# An Antibody Fv Against a Bacterial FHA Domain

## The Target and Its Site

The target was an FHA domain-containing protein from Phycisphaerae, possibly one domain of a longer chain. FHA domains are best known for recognising phosphothreonine in partner proteins. The binder was an antibody Fv, and its residues, like the target's, are numbered sequentially along each chain. Every structure and outcome described here was computed, not measured.

Target sequence: MATLLIVEGPASGRSFALGYHPKVLVGRDEYCSFQVTDDQVSRRHLQIRHAESELRHYARDAGSANGVYLNDERLADAEERVLKEGDMIRIGQTVIMYHLGDSAAAESALKGLRAKGERRRGTIAMDEREG

Starting design, heavy and light chains: VH: EVKLEESGGGLVQPGGSMKLSCATSGFTKGLSAIDWVRQSPEKGLEWVAEIEVDTDNSATYYAESVKGRFTISRDDSKRRVYLQMNTLRAEDTGIYYCTGQGKKPSVFAYWGQGTLVTVSA VL: DVVMTQTPLSLPVSLGNQASISCRSSQSDVFINGNNVLHWYLQKPGQSPKLLIYKVSNRASGVPDRFSGSGSGTDFTLKISRVEAEDLGVYFCSQLDLTTTTFGSGTKLEIK

The two are predicted to dock like this:
């Protein structure tokens, strides 16, 4: 039901249906559930865990070199963070939107966010780089 | 042809430190990662650490038993990967192999001859 | 926290007979699309381990076709259809669970 949509970066436009898989790995490795071809993304970069009892997804850094940023905040090494509708996850140069729907609904939600004028602020928030 | 050669093993006291080296030759384009795997009579083969080598980005991964004590690193100018081992314990004793993953991830396709680490008073 | 259990721990076999080695994973979690990153290695006496089978059933280069791998989920099997003297050694399975690789305990193949 939930979808990851790449909204910025080399693989922009690609999506991945999370479904109810217990664990999803995102990275450059071809064995990753959602492979991302971005040289600043680690082979095993981002883990998304499904907590079936809670009907929630959690994100964590899987040991990446460049970190995982959720809404411009870097996750600590052991930190898990619950994902909410419209959350933006940055890994390397790639920005991924979390959406509680299929890929078509995710693209519609993104267009809605951009139409509210959040495109300028959202680019900073989605793509904010410290320094 | 891919060659991996370990060095730096030996005898060390509990609590001590040791740095292992893995020299790589003949294969820069074919490798995606270098791993350390150790072997002991009591535990068999045990994966220890991994470092990515196919980009300038050097993600590292560690077995839970060595997190915080061991650090894997690379020096491309010397074509070497290192394993810095601190706060050594008797259970760290074993033969340490440097291994290489080719284009197929998580497959240890290349193995060195191993270097013995003995942690004993 | 995956545990890989191999059976048997020691396998004496006459030359020319079939050998079968089992590897069982404590968890059935695959991290997507059903990929089982399960491999087999052979360590001959006095040597480093060598890759034998990767991704359950694919023979590594130079591995004779008398070796075959099968299985899915948590249960995997390595078969040697006609054991030869050079097959002597210890066989290890391994599995990658996300970022952590775990090896089985090993099965020592002994020729009688």
């Amino acid at each position: 039901m939930a979808t990851l949509l790449i909204v910025e970066g080399p693989a922009s436009g690609r999506s991945f249906a999370l479904g109810y898989h217990p664990k999803v790995l995102v990275g450059r490795d071809e064995y990753c559930s959602f492979q991302v071809t971005d040289d600043q993304v680690s082979r095993r970069h981002l883990q998304i865990r499904h907590a079936e009892s809670e009907l929630r997804h959690y994100a964590r850094d899987a040991g990446s070199a460049n970190g995982v940023y959720l809404n411009d905040e870097r996750l600590a090494d052991a930190e898990e963070r619950v994902l909410k509708e419209g959350d933006m996850i940055r890994i390397g140069q790639t920005v991924i939107m979390y959406h509680l729907g299929d890929s078509a609904a995710a693209e519609s939600a993104l267009k809605g966010l951009r139409a509210k004028g959040e495109r300028r602020r959202g680019t900073i928030a989605m793509d904010e780089r410290e320094g | 042809e891919v060659k991996l050669e370990e060095s730096g093993g030996g005898l060390v006291q509990p609590g001590g430190s040791m740095k292992l080296s893995c020299a790589t030759s003949g294969f820069t384009k074919g490798l995606s990662a270098i791993d350390w795997v150790r072997q002991s009579p009591e535990k068999g083969l045990e994966w220890v650490a991994e470092i990515e080598v196919d980009t300038d980005n050097s993600a590292t991964y560690y077995a839970e038993s060595v997190k915080g004590r061991f650090t894997i690193s690379r020096d491309d100018s010397k074509r070497r990967v290192y394993l810095q081992m601190n706060t050594l314990r008797a259970e760290d004793t074993g033969i340490y192999y440097c291994t290489g993953q080719g284009k197929k991830p998580s497959v240890f396709a290349y193995w060195g001859q191993g270097t013995l680490v003995t942690v004993s008073a | 926290d995956v545990v890989m259990t191999q059976t048997p721990l020691s396998l004496p076999v006459s030359l020319g007979n079939q050998a079968s080695i089992s590897c069982r994973s404590s968890q059935s979690d695959v991290f997507i699309n059903g990929n089982n990153v399960l491999h087999w290695y052979l360590q001959k006496p006095g040597q480093s381990p060598k890759l034998l089978i990767y991704k359950v059933s694919n023979r590594a280069s130079g591995v004779p076709d008398r070796f075959s791998g099968s299985g899915s989920g948590t249960d995997f099997t390595l078969k040697i259809s006609r054991v030869e003297a050079e097959d002597l050694g210890v066989y290890f399975c391994s599995q990658l669970d996300l970022t952590t690789t775990t090896f089985g305990s090993g099965t020592k193949l002994e020729i009688k």

The site combined strand residues (Phe16, Lys23, Leu25, Gln47) with loops. It offered a basic group (Arg28, Arg43, Arg44), two neighbouring acids (Asp29, Glu30), an exposed aromatic (Tyr31) and a small, mostly polar stretch from Ala62 to Asn66. Each trial altered the current lead, which was replaced only when a variant was predicted to bind better.

## Heavy CDR-H2 and Light CDR-L1

Following the mutations of heavy aspartate 54 to glycine, light phenylalanine 31 to tyrosine and light lysine 55 to threonine, predicted binding to the target was reduced, and the current lead stayed. Heavy Asp54 had formed a salt bridge with target Arg28; glycine made no lasting contact. Light Phe31 had packed on target Leu25 and Tyr31, with a backbone hydrogen bond to Ser33, whereas its replacement kept only Leu25. Light Thr55 exchanged lysine's packing on target Tyr31 for a hydrogen bond. The lost charge pairing may have contributed.

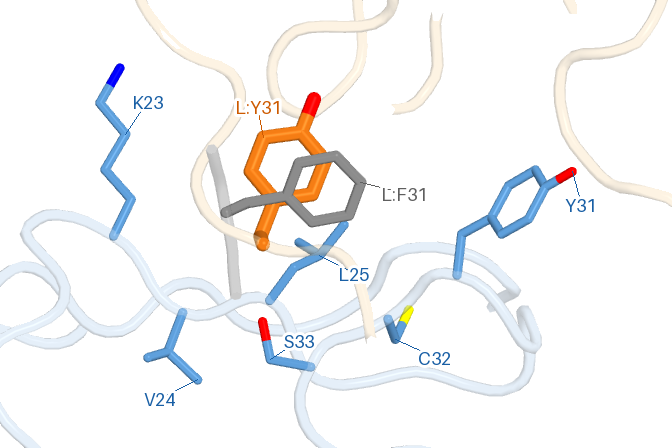
Light phenylalanine 31 to tyrosine, with the old side chain in gray, the new one in orange and target residues including Leu25, Tyr31 and Ser33 in blue. The close-ups each come from a single predicted structure, whose polar contacts are dashed; the description keeps to bonds found in a majority of the models.

In essence, mutating heavy aspartate 54 to glutamine, heavy alanine 59 to serine and light phenylalanine 31 to tyrosine pushed predicted binding downward, so the lead was retained. Heavy Gln54 only brushed target Arg28, probably because a neutral side chain cannot replace a salt bridge. Heavy Ser59 gave up packing on Ser64 but gained hydrogen bonds to Ser42 and the backbone of Ala65. Light Tyr31 again kept Leu25 alone.

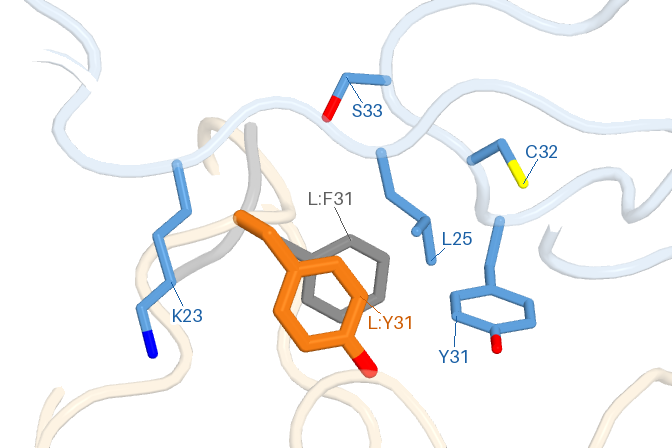
Light phenylalanine 31 to tyrosine beside target Leu25, Tyr31 and Ser33.

With heavy serine 32 to asparagine, heavy aspartate 54 to leucine and light phenylalanine 31 to methionine, modelled binding came out far weaker than for the current lead, which was kept. The model did not place this complex reliably, so its new contacts cannot be read. Heavy Ser32 had touched target Arg43 only lightly. Leucine offers no charge to Arg28, which may have been part of the problem.

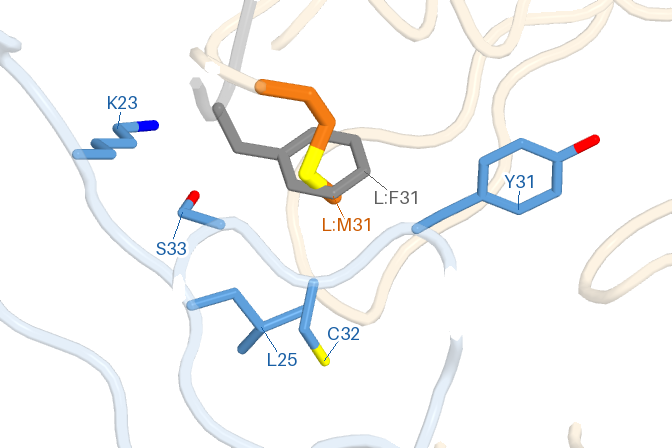
Light phenylalanine 31 to methionine beside target Leu25, Tyr31 and Ser33.

## Heavy CDR-H3 and the Arginines Facing CDR-H2

The interaction made by the variant with heavy lysine 104 to tryptophan, heavy proline 105 to valine and light isoleucine 32 to leucine was predicted to lose much of its strength against the current lead, which remained in place. Previously, heavy Lys104 had grazed target Glu30, heavy Pro105 had packed on Asp29, Glu30 and Tyr31, and light Ile32 had packed on Phe16, His21 and Ser33. The new arrangement was too uncertain to show which mutation mattered.

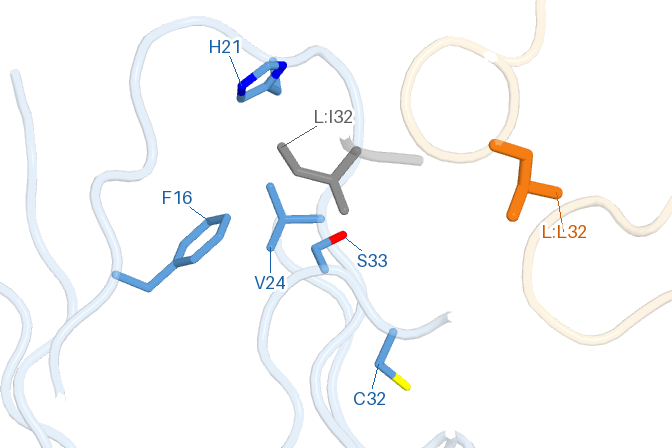
Light isoleucine 32 to leucine, with the variant laid onto the earlier design's pose, near target Phe16, His21 and Ser33.

Following heavy glutamate 50 to leucine, heavy threonine 55 to serine and heavy asparagine 57 to glycine, predicted binding was greatly reduced, and the lead did not change. Heavy Glu50 had formed salt bridges with target Arg43 and Arg44, while Thr55 and Asn57 had made only light contacts nearby. The variant's pose was unreliable, but leucine's lack of charge opposite two arginines is a plausible cause.

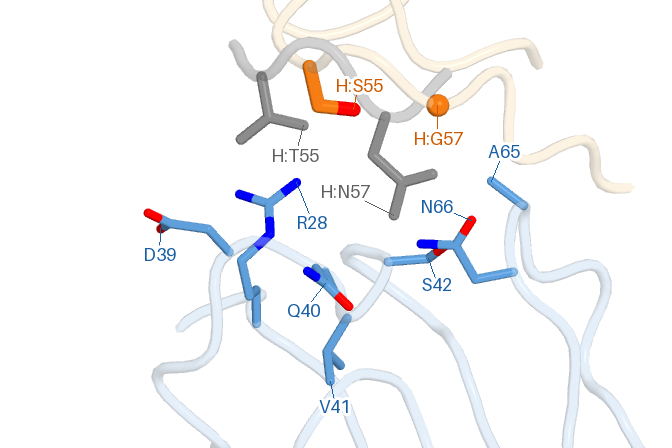
Heavy asparagine 57 to glycine and threonine 55 to serine, near target Arg28, Asp39, Ala65 and Asn66.

In essence, heavy serine 58 to threonine, heavy serine 106 to glutamate and light phenylalanine 31 to tryptophan pushed predicted binding downward, leaving the lead as it was. Heavy Thr58 met Ala65 as lightly as serine had. Heavy Glu106 gained a salt bridge with target Arg43 but sat close to Asp29 and Glu30, where like charges may have repelled. Light Trp31 kept Leu25 but lost target Tyr31 and the backbone hydrogen bond to Ser33.

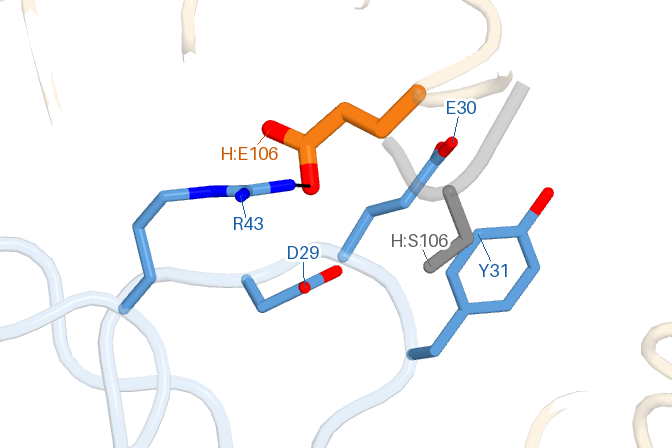
Heavy serine 106 to glutamate, with the old binder laid onto the new pose, near target Asp29, Glu30, Tyr31 and Arg43.

## The Light-Chain Side of the Site

With heavy aspartate 54 to threonine and light isoleucine 32 to glycine, modelled binding came out about equal to that of the current lead, which was not replaced. Heavy Thr54 lost the salt bridge and merely skirted target Arg28, while light Gly32 gave up packing on Phe16 and Ser33. Small gains elsewhere, including a hydrogen bond from light Asn33 to the backbone of target Tyr31, may have offset these losses.

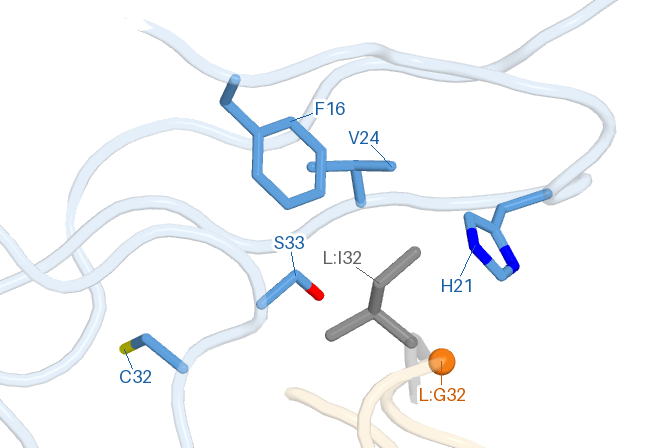
Light isoleucine 32 to glycine near target Phe16, His21 and Ser33.

The interaction made by the variant with heavy glutamate 50 to valine, heavy asparagine 57 to tyrosine and light asparagine 35 to phenylalanine was predicted to lose much of its strength against the current lead, which stood. Light Asn35 had only skimmed target Tyr31. No dependable new contacts emerged, though valine, being uncharged, could not have kept Glu50's salt bridges with Arg43 and Arg44.

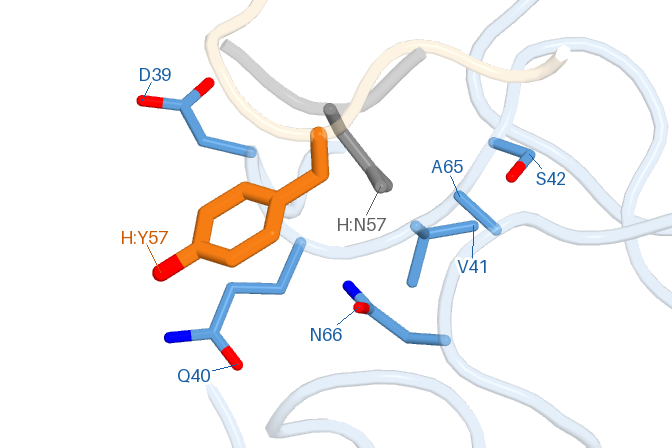
Heavy asparagine 57 to tyrosine near target Asp39, Gln40, Ala65 and Asn66.

Following light aspartate 29 to asparagine and light leucine 98 to methionine, predicted binding was enhanced, and this variant became the current lead. Light Leu98 had packed on target Lys23 and Leu25; methionine kept both and added Gln47, perhaps because its side chain is longer. Light Asn29 came only marginally near Pro22. Heavy Ser32 now packed on Arg43 and light Leu96 on target Tyr31. The two mutations' shares cannot be separated.

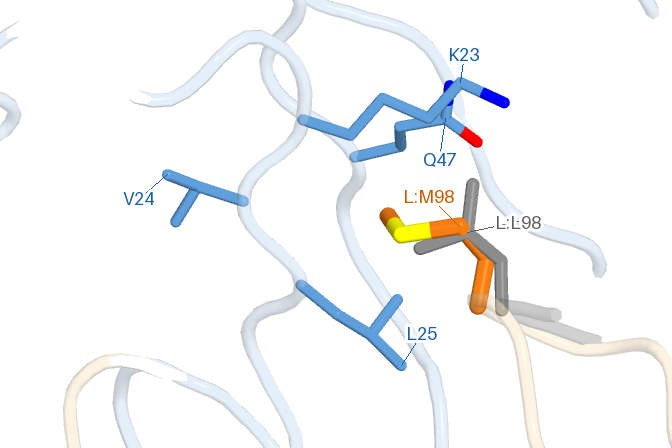
Light leucine 98 to methionine near target Lys23, Leu25 and Gln47.

## Heavy CDR-H3 and Its Surroundings

In essence, heavy glutamate 50 to aspartate and heavy serine 106 to isoleucine pushed predicted binding downward, and the lead was kept. Heavy Asp50 preserved both salt bridges. Heavy Ser106, however, had hydrogen-bonded to target Asp29 and, through its backbone, to Glu30; isoleucine replaced these bonds with packing on Asp29, Glu30 and Tyr31. A nonpolar side chain probably suited these acids less well. Heavy Gln101 also lost its hydrogen bond to Arg43.

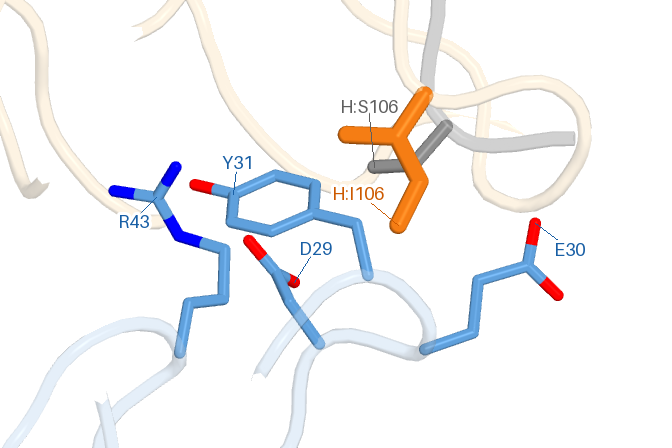
Heavy serine 106 to isoleucine near target Asp29, Glu30, Tyr31 and Arg43.

With heavy glutamine 101 to isoleucine and heavy lysine 104 to tyrosine, modelled binding came out about equal to that of the current lead, which was retained. Heavy Ile101 lost the hydrogen bond to target Arg43, while Tyr104 packed on Glu30 and hydrogen-bonded to Gln35. The gain may have balanced the loss.

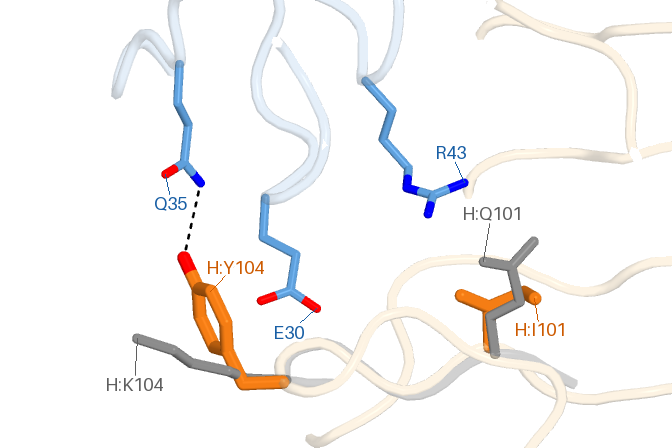
Heavy lysine 104 to tyrosine and glutamine 101 to isoleucine near target Glu30, Gln35 and Arg43.

The interaction made by the variant with heavy aspartate 54 to tyrosine, heavy threonine 55 to isoleucine and light asparagine 33 to isoleucine was predicted to lose much of its strength against the current lead, which was unchanged. Heavy Tyr54 lost the salt bridge with target Arg28, and light Ile33 lost asparagine's hydrogen bond to the backbone of Glu30. Heavy Ile55 touched its surroundings as lightly as before. Replacing polar partners with less polar ones was a likely contributor.

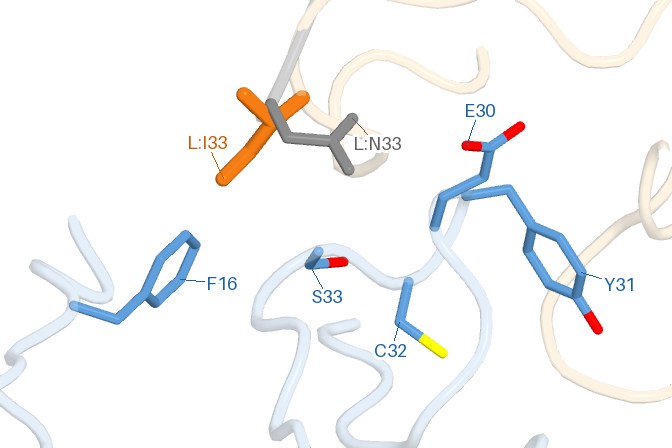
Light asparagine 33 to isoleucine near target Glu30, Tyr31 and Ser33.

## Target Tyr31 and the Edge of CDR-H2

Following heavy glycine 102 to arginine, light phenylalanine 31 to tyrosine and light valine 37 to alanine, predicted binding was enhanced, and the variant became the current lead. In the previous lead, light Phe31 had met target Tyr31 only weakly; light Tyr31 packed on it, a plausible pairing of aromatics. Light Ala37 kept valine's packing on the same residue, and heavy Arg102 made no steady contact. Since light Tyr31 had also appeared in weaker variants, its value seemed to depend on its surroundings.

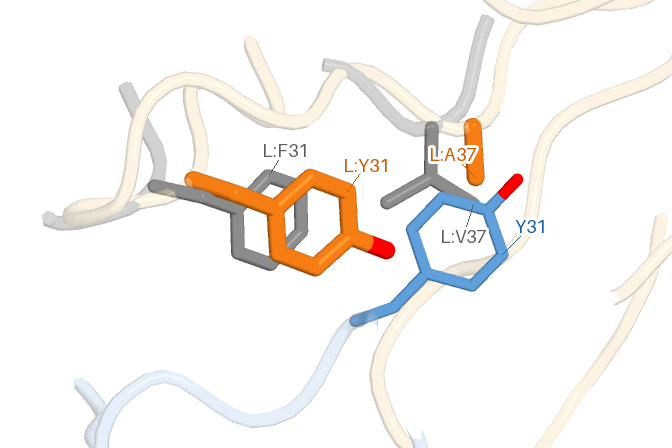
Light phenylalanine 31 to tyrosine and valine 37 to alanine beside target Tyr31.

In essence, heavy threonine 55 to valine, heavy asparagine 57 to valine and light threonine 99 to serine pushed predicted binding upward, and this variant took over as the current lead. Heavy Val57 kept its packing on target Ala65 but lost a hydrogen bond to Asn66. Heavy Val55 still touched Arg28 and Asp39 lightly, and light Ser99 still packed on Arg44. These contacts do not explain the improvement.

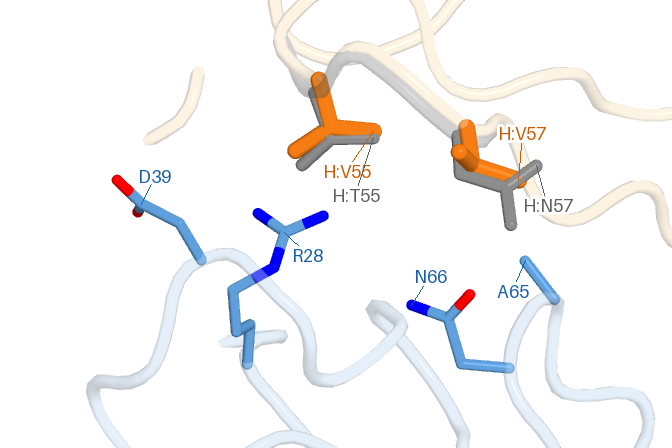
Heavy asparagine 57 to valine and threonine 55 to valine near target Arg28, Asp39, Ala65 and Asn66.

## The Resulting Design

That lead was the best design overall, and its predicted binding was far stronger than that of the starting design. It combined the mutations of the three improving trials.

Final design, heavy and light chains: VH: EVKLEESGGGLVQPGGSMKLSCATSGFTKGLSAIDWVRQSPEKGLEWVAEIEVDVDVSATYYAESVKGRFTISRDDSKRRVYLQMNTLRAEDTGIYYCTGQRKKPSVFAYWGQGTLVTVSA VL: DVVMTQTPLSLPVSLGNQASISCRSSQSNVYINGNNALHWYLQKPGQSPKLLIYKVSNRASGVPDRFSGSGSGTDFTLKISRVEAEDLGVYFCSQLDMSTTTFGSGTKLEIK

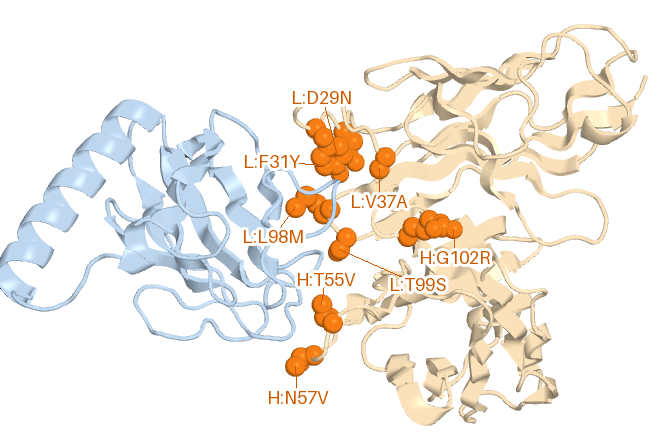
The whole final complex, with the target in pale blue, the binder in pale orange and the side chains that differ from the start as orange spheres.

## What This Target Wants From a Binder

The predictions favored acidic side chains in heavy CDR-H2 facing the target's arginines. Glu50 paired with Arg43 and Arg44, and Glu52 and Asp54 with Arg28. Leucine and valine at position 50 appeared only in much weaker variants, always with other mutations. Asp54 seemed helpful rather than indispensable, since threonine was tolerated in one combination.

Around target Asp29, Glu30 and Tyr31, the small, polar heavy Ser106 was favored; variants carrying glutamate or isoleucine there were weaker. In the final model, light Lys55 also formed a salt bridge with Glu30. Target Tyr31 was met by light Tyr31, Ala37 and Leu96, although tyrosine at light position 31 helped only in the later background. Light position 98 suited a flexible nonpolar side chain, with methionine reaching Lys23, Leu25 and Gln47.

At the edge of CDR-H2, valine at positions 55 and 57 was accepted, for reasons the contacts leave open. The predictions advise against removing the charge at heavy position 50 or adding an acid beside Asp29 and Glu30. More tentatively, they also caution against a bulky aromatic at heavy position 57 and a nonpolar replacement for light Asn33, as both were tried only alongside other mutations.